The surface that the binder covers on this bacterial cyclic nucleotide-binding domain-containing protein runs along a helical stretch where leucines, alanines and tyrosines lie among arginines, then spreads onto a short neighbouring helix and nearby strands and loops. The binder is an 83-residue minibinder with three helices. Every structure and outcome here is computed, and none has been measured in an experiment.

Target sequence: MDTIEALKQVMIFKDVPDHVLEIVARTAEEVTIPAGETIVSMTDRPNALYVIRSGTVRAFPEGGKAPPVLFGTGETIGDAQFIDGGVAGGTVTALERVDLFVIRSEKLADALAGHPEAGYELYRAIARSLAGRLRRAVGMLAFATERKDRS

Starting binder: MDFIDRVVDLIEEALDDNNPENPRFVAALLSRLMMFMREVRAEGGNPDDDRLDKYFVELVREILRLFPKRNGKVSPEFRRLLD

Modelled complex:
Amino acid sequence: MDTIEALKQVMIFKDVPDHVLEIVARTAEEVTIPAGETIVSMTDRPNALYVIRSGTVRAFPEGGKAPPVLFGTGETIGDAQFIDGGVAGGTVTALERVDLFVIRSEKLADALAGHPEAGYELYRAIARSLAGRLRRAVGMLAFATERKDRS
Amino acid sequence: MDFIDRVVDLIEEALDDNNPENPRFVAALLSRLMMFMREVRAEGGNPDDDRLDKYFVELVREILRLFPKRNGKVSPEFRRLLD
């Protein structure tokens, strides 16, 4: 599968124009992680976006109080850290063989150098996609709350 | 949730009608909120989590700073919540 085709199926890139997504695709590195191995450690500053092409990963949020969260094909890890350069929000491990695209912030910034309009378009499209996903997540939560209120 | 729906409406409208000053930072705030929502759901969906309310208030406040003219269009109930 073409890297651009795979990236188009990723939720945060859904509304990214093709010419911008081509720039992102040029920076993507394909990586395979064996079952049981750590992808991101809590002490890391990955400065990278991890796109799951296949397989399942388990994320343990920082603090250890929340239960682990599972991520699968088409989902991403490290979105906020990739965007703003912060520390990892927890430890992520592969539950099975996992194929990833890794998009490093520094390489993407270099590739966007001289293309400030493309960089703007990229992050505006990412924000638009995330806002739409937030609306869906809020709708599901409101439905659950409404049922509680009625009992 | 009327408040959260209205916040999402404001964010989507701002992204459609305006050029935010820092779209990268808007994306970062939304991504952090989405991750937080996943954590709440994994914990059994506790809708009374004060962390969620604080996160929404901080997110909206920062987003409104990035869309100066949108501040003048925020409803009174949203503005009171941000203050």

Each step makes one or more substitutions in the best binder so far, called the incumbent.

The starting design cannot be placed on the target with confidence, so what happens with L15I/P20E/P23L/P68E? The variant ranks better and becomes the incumbent. In binder helix 1, I15 rests on target A127 and R128. In helix 2, E20 meets target G119, Y120 and Y123, and L23 lies against target Y120, Y123 and R124. E68, in helix 3, finds no lasting partner. Proline lacks the backbone hydrogen that helices use for bonding, so removing three may steady the fold, although no substitution can be credited alone.

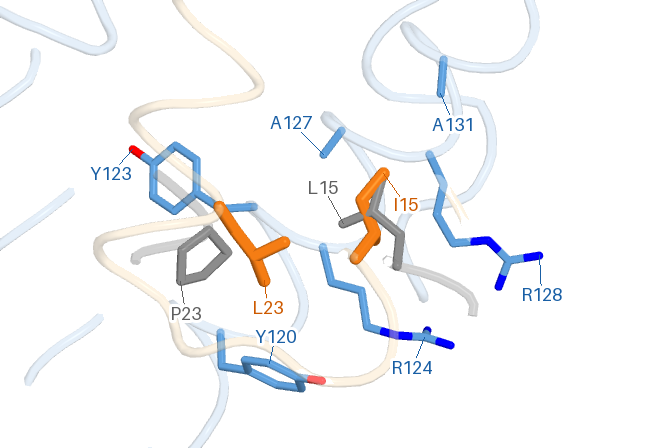
P23L and L15I beside target Y120, Y123, R124, A127 and R128, with old side chains gray, new ones orange and target residues blue. Dashes in these pictures mark polar contacts in a single prediction; a bond that most other predictions lack is treated as absent in the text.

Is D5E/R24K/M37V/L66I an improvement? Binder D5 forms a salt bridge with target R135, R24 touches target I83 and Y123 and hydrogen-bonds to the I83 backbone, M37 meets target A137, and L66 has no regular contact. The ranking hardly moves, and the incumbent stays. K24 keeps the packing without the hydrogen bond, E5 and V37 only graze the target, and I66 remains free. These contacts may be dispensable here, or the effects may cancel.

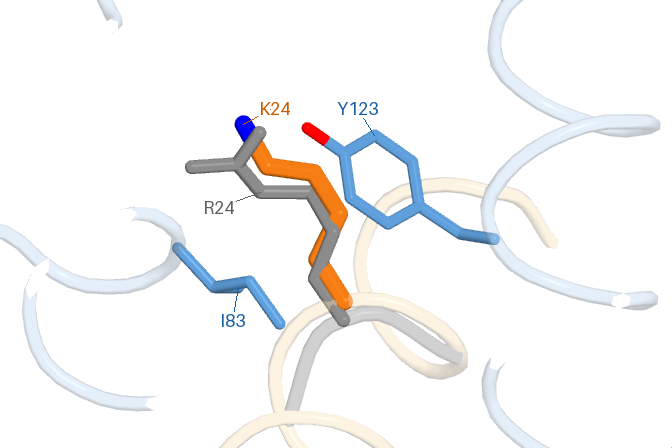
R24K beside target I83 and Y123.

How does E20F/M34Y/E43M/D50Q fare? Along binder helix 2, E20 touches target G119, Y120 and Y123, M34 touches target R133 and L134, and E43 touches target A66 and P67, while D50 in helix 3 has no partner. Predicted affinity falls sharply, and the variant is discarded. It no longer has a reliable placement, so contacts cannot explain the loss. Bulky rings at positions 20 and 34 may crowd the interface, but that is conjecture.

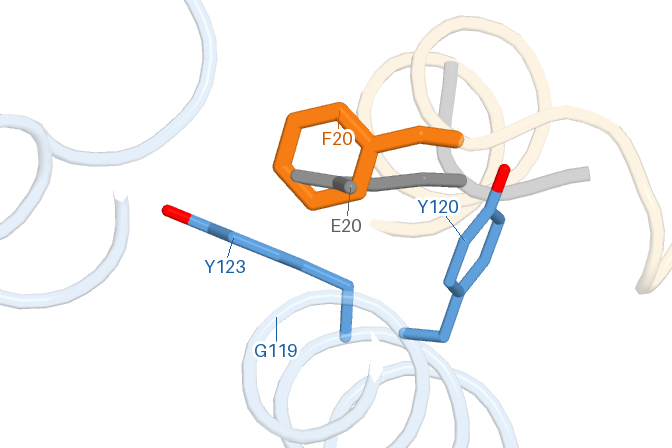
E20F with target G119, Y120 and Y123.

What about R24K/L30A/R41L, all in helix 2? Binder R24 still meets target I83 and Y123, L30 sits against target L130 and A131, and R41 just brushes target A137 and M140. This variant scores above the incumbent and replaces it. L41 settles on target M140 and L141, A30 keeps target L130, and K24 again packs without its hydrogen bond. Binder S31 gains a hydrogen bond to the backbone of target A80. Leucine plausibly suits its greasy patch better than arginine, and alanine may let the helix sit closer, but their shares are unknown.

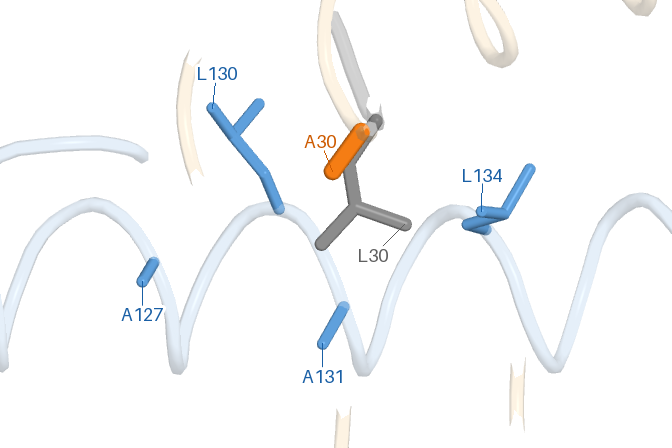
L30A among target A127, L130, A131 and L134.

Binder M34 now lies against target R133, L134 and A137, so what does M34L do alone? The modelled interaction gets stronger, and the substitution is kept. L34 retains target R133 and L134 and trades A137 for L130, while binder D16 loses its salt bridge with target R124. Leucine is hydrophobic like methionine but less flexible, so it may fill this spot at a smaller cost in freedom of motion.

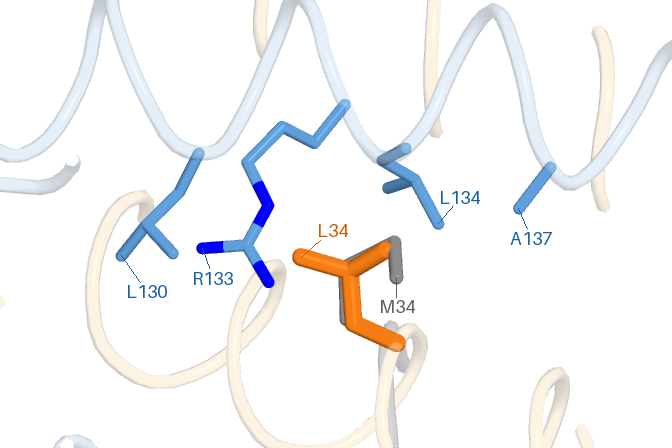
M34L with target L130, R133, L134 and A137.

What follows from I15W, where the binder's isoleucine touches target R124, A127 and R128? The variant scores far below the incumbent and is dropped. W15 keeps only target R128, and binder R70 stops packing against target D84. The large ring probably cannot fit where isoleucine nestles against the target helix.

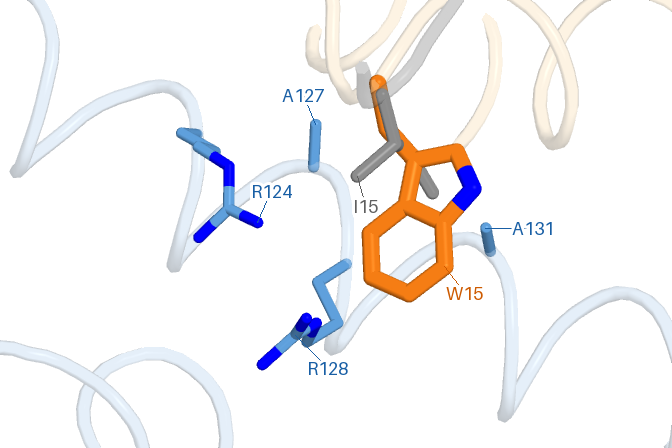
I15W near target R124, A127, R128 and A131.

How does M37V do by itself, now that binder M37 reaches target A137, V138 and L141? Predicted affinity rises, giving a new incumbent. V37 holds target A137 and L141, and the salt bridge from binder D16 to target R124 returns. A compact hydrophobic side chain seems to suit this spot. The same substitution was part of the level result in the second step, so either its companions masked a benefit or it needs the surroundings acquired since, such as binder L34 and L41.

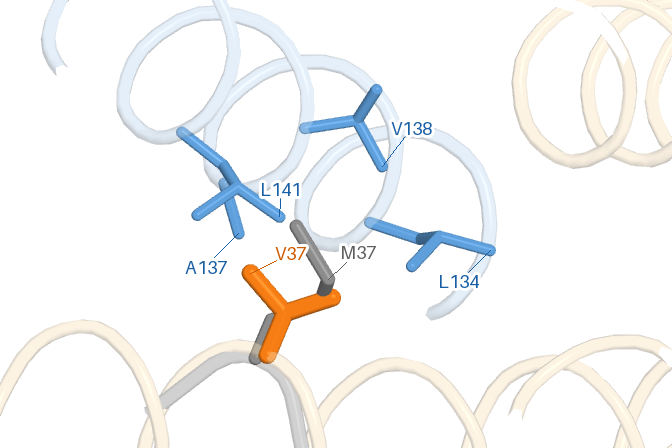
M37V with target L134, A137, V138 and L141.

Does R51A matter, at a helix 3 position with no persistent target contact? The result is essentially a tie, so R51 stays. Alanine does not engage the target either, and although binder V40 picks up target L141, position 51 appears to contribute little to the interface.

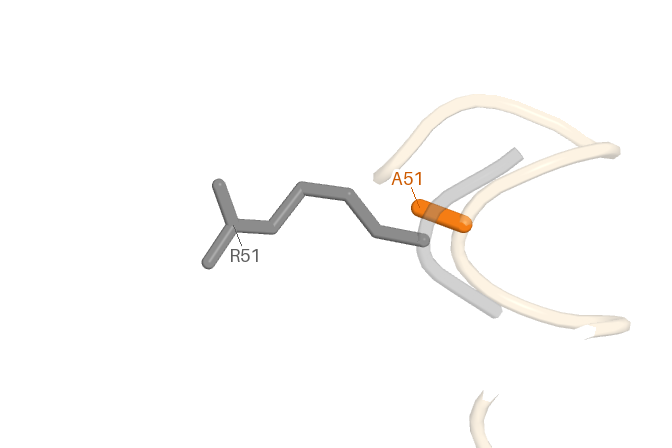
R51A, with no target residue near enough to draw.

Where does D16E/E20K/S31R lead? Binder D16 pairs with target R124, E20 rests on target G119, Y120 and Y123, and S31 touches target A80 and L130 while bonding to the A80 backbone. The variant is inferior by the score and is set aside. E16 bridges to both target R124 and R128, and R31 to target D79, but the backbone hydrogen bond disappears. K20 loses target Y120, and binder K24, A28 and R32 lose packing on target I83 or A80. The long arginine may push helix 2 away from that patch, costing more than new salt bridges return.

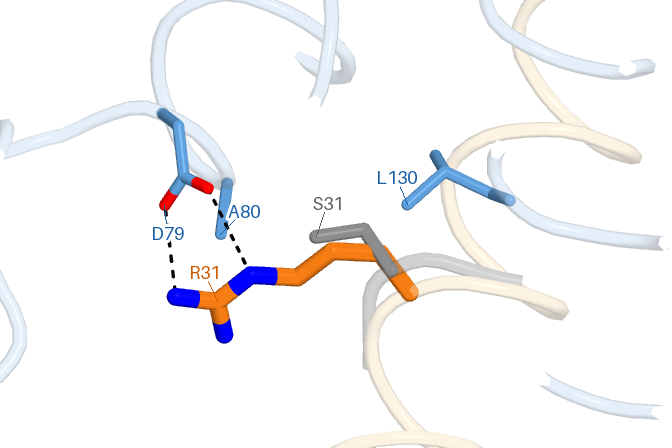
S31R beside target D79, A80 and L130.

Binder D9 forms a salt bridge with target R135, and R70 touches target D84 and bonds to its backbone, so what is the effect of D9Q/R70F? The modelled interaction gets much weaker, and the incumbent stands. Neither new residue holds a contact, and binder D16 parts from target R124, although D17 and N18 gain hydrogen bonds to that arginine. Losing polar anchors on separate parts of the target is a likely cause, though either loss could dominate.

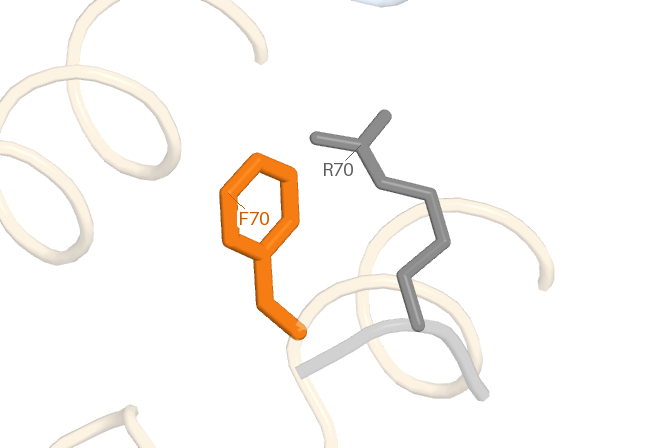
R70F, with the old binder overlaid on the new pose and no target residue close enough to show.

What comes of E58Q, which neutralizes a helix 3 residue that has no stable partner on the target? Predicted affinity is about unchanged, and E58 is retained. Q58 also stays out of the interface, which suggests that this charge matters little.

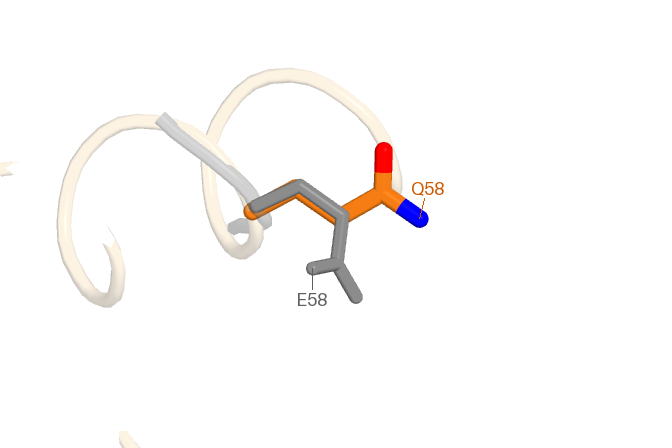
E58Q, with no target residue within drawing range.

How does E12D/D16M/L23M/E39I compare? Binder E12 and D16 pair with target R135 and R124 respectively, L23 lies on target Y120, Y123 and R124, and E39 touches target P61. The variant ranks worse and is not kept. M23 and I39 preserve their predecessors' contacts, but both salt bridges vanish, as does the bond from binder R70 to the target D84 backbone. Aspartate is probably too short at position 12, and methionine has no charge to offer at 16.

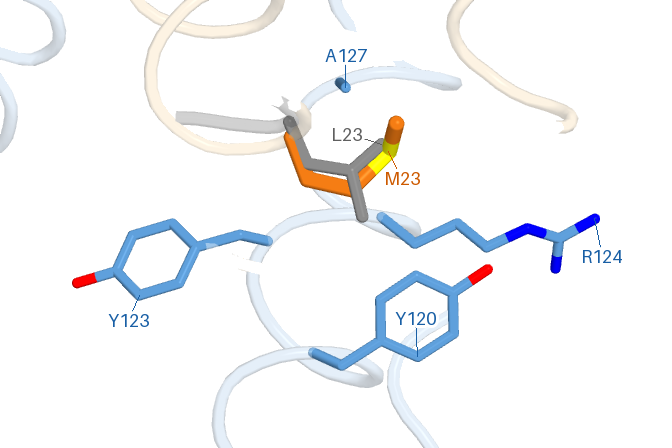
L23M among target Y120, Y123, R124 and A127.

Binder I63 and L66, in helix 3, only skim target D84, so what does I63E/L66I bring? It is superior by the score, and both substitutions are carried forward. Both new side chains now press against target D84, while binder R70 loses its bond to that residue's backbone. Closer packing may help, but E63 puts one negative charge beside another, so the contacts do not fully explain the gain.

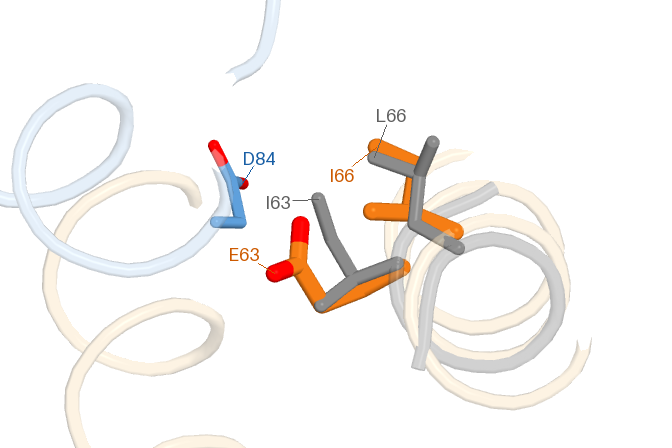
I63E and L66I beside target D84.

What changes with M1Q/L64I, given that binder M1 touches target A142 and L64 has no regular contact? The two designs rank about level, and the incumbent remains. Q1 merely grazes target V138, and I64 stays clear. A salt bridge forms between binder D5 and target R135 as the one between binder D16 and target R124 goes, so small shifts may balance.

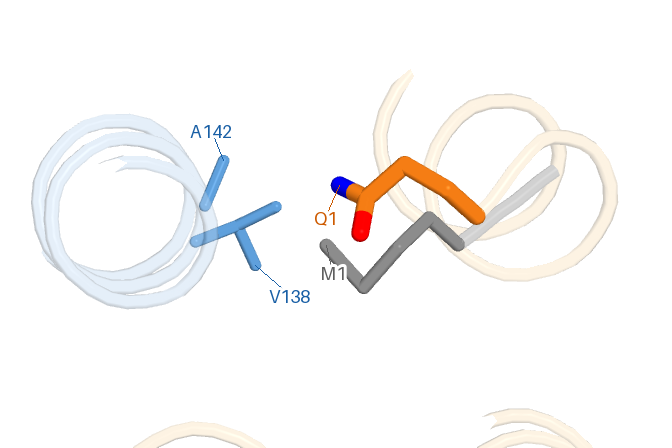
M1Q near target V138 and A142.

Does N18S/E43M alter the ranking? N18, in a binder loop, touches and hydrogen-bonds to target Y120, and E43 rests on target A66 and P67. The variant scores much the same and is not adopted. S18 scarcely reaches the tyrosine, while M43 lies against target K65 and A66. Either the lost hydrogen bond is worth little or something offsets it.

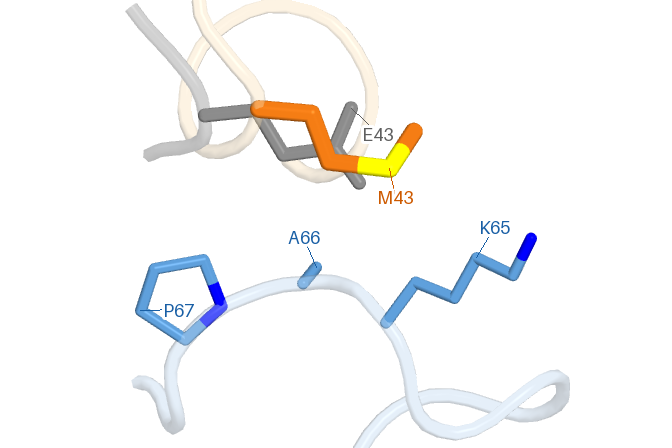
E43M with target K65, A66 and P67.

And what of E43M/V74I, which pairs that change at target A66 and P67 with one at a binder loop residue lacking any lasting contact? Predicted affinity falls, so the incumbent is kept. M43 touches the same residues as E43, and I74 finds no partner, but binder E63 and I66 come away from target D84. Since E43M was tolerated alongside N18S, V74I may be shifting helix 3 indirectly, although neither substitution is tested alone.

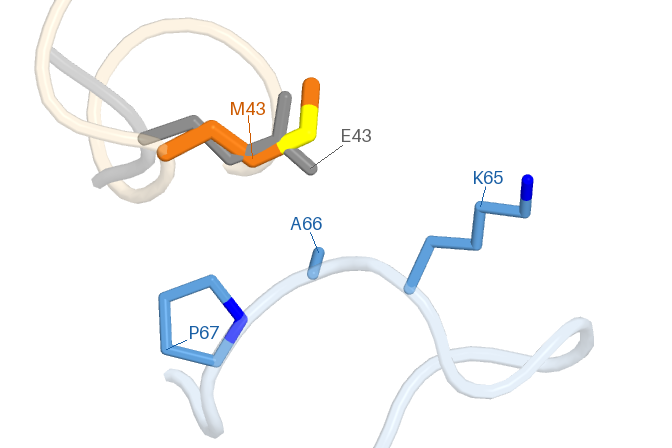
E43M next to target K65, A66 and P67.

The best design overall is the incumbent produced by I63E/L66I. It carries L15I/P20E/P23L/R24K/L30A/M34L/M37V/R41L/I63E/L66I/P68E, ranks far better than the start and has a confidently predicted interface.

Final binder: MDFIDRVVDLIEEAIDDNNEENLKFVAALASRLLMFVREVLAEGGNPDDDRLDKYFVELVREELRIFEKRNGKVSPEFRRLLD

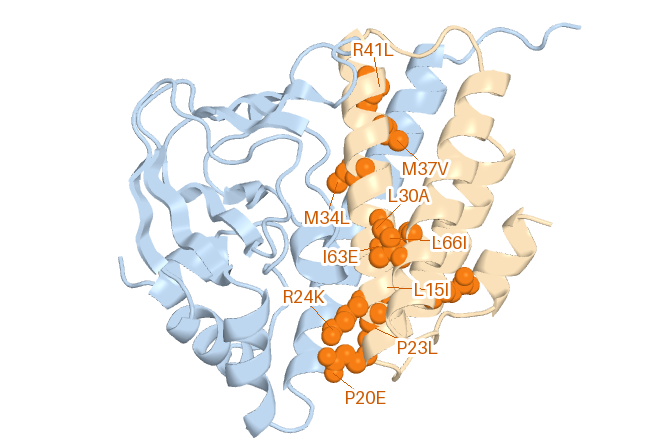
The whole final complex, with the target pale blue, the binder pale orange and side chains that differ from the start as orange spheres.

Against this target, the predictions favor an unbroken binder helix 2 that lays small and medium hydrophobic side chains along the target's helical stretch. Binder L23 sits at target Y120 and Y123, A30 at target L130, L34 at target L134, and V37 and L41 around target L141, with I15 from helix 1 at target A127 and R128. Single substitutions give the clearest support for leucine at 34, valine at 37 and isoleucine over tryptophan at 15.

Around that core, the predictions favor keeping binder D9 and E12 facing target R135, D16 facing target R124, a small hydrogen-bonding S31 at target A80, and E63, I66 and R70 near target I83 and D84, though this evidence comes from grouped substitutions. Binder positions 51 and 58 appear tolerant. The things to avoid are a bulky ring at 15 and, less certainly, rings at 20, 34 or 70, prolines within the helices, and extra salt bridges that come at the expense of close packing.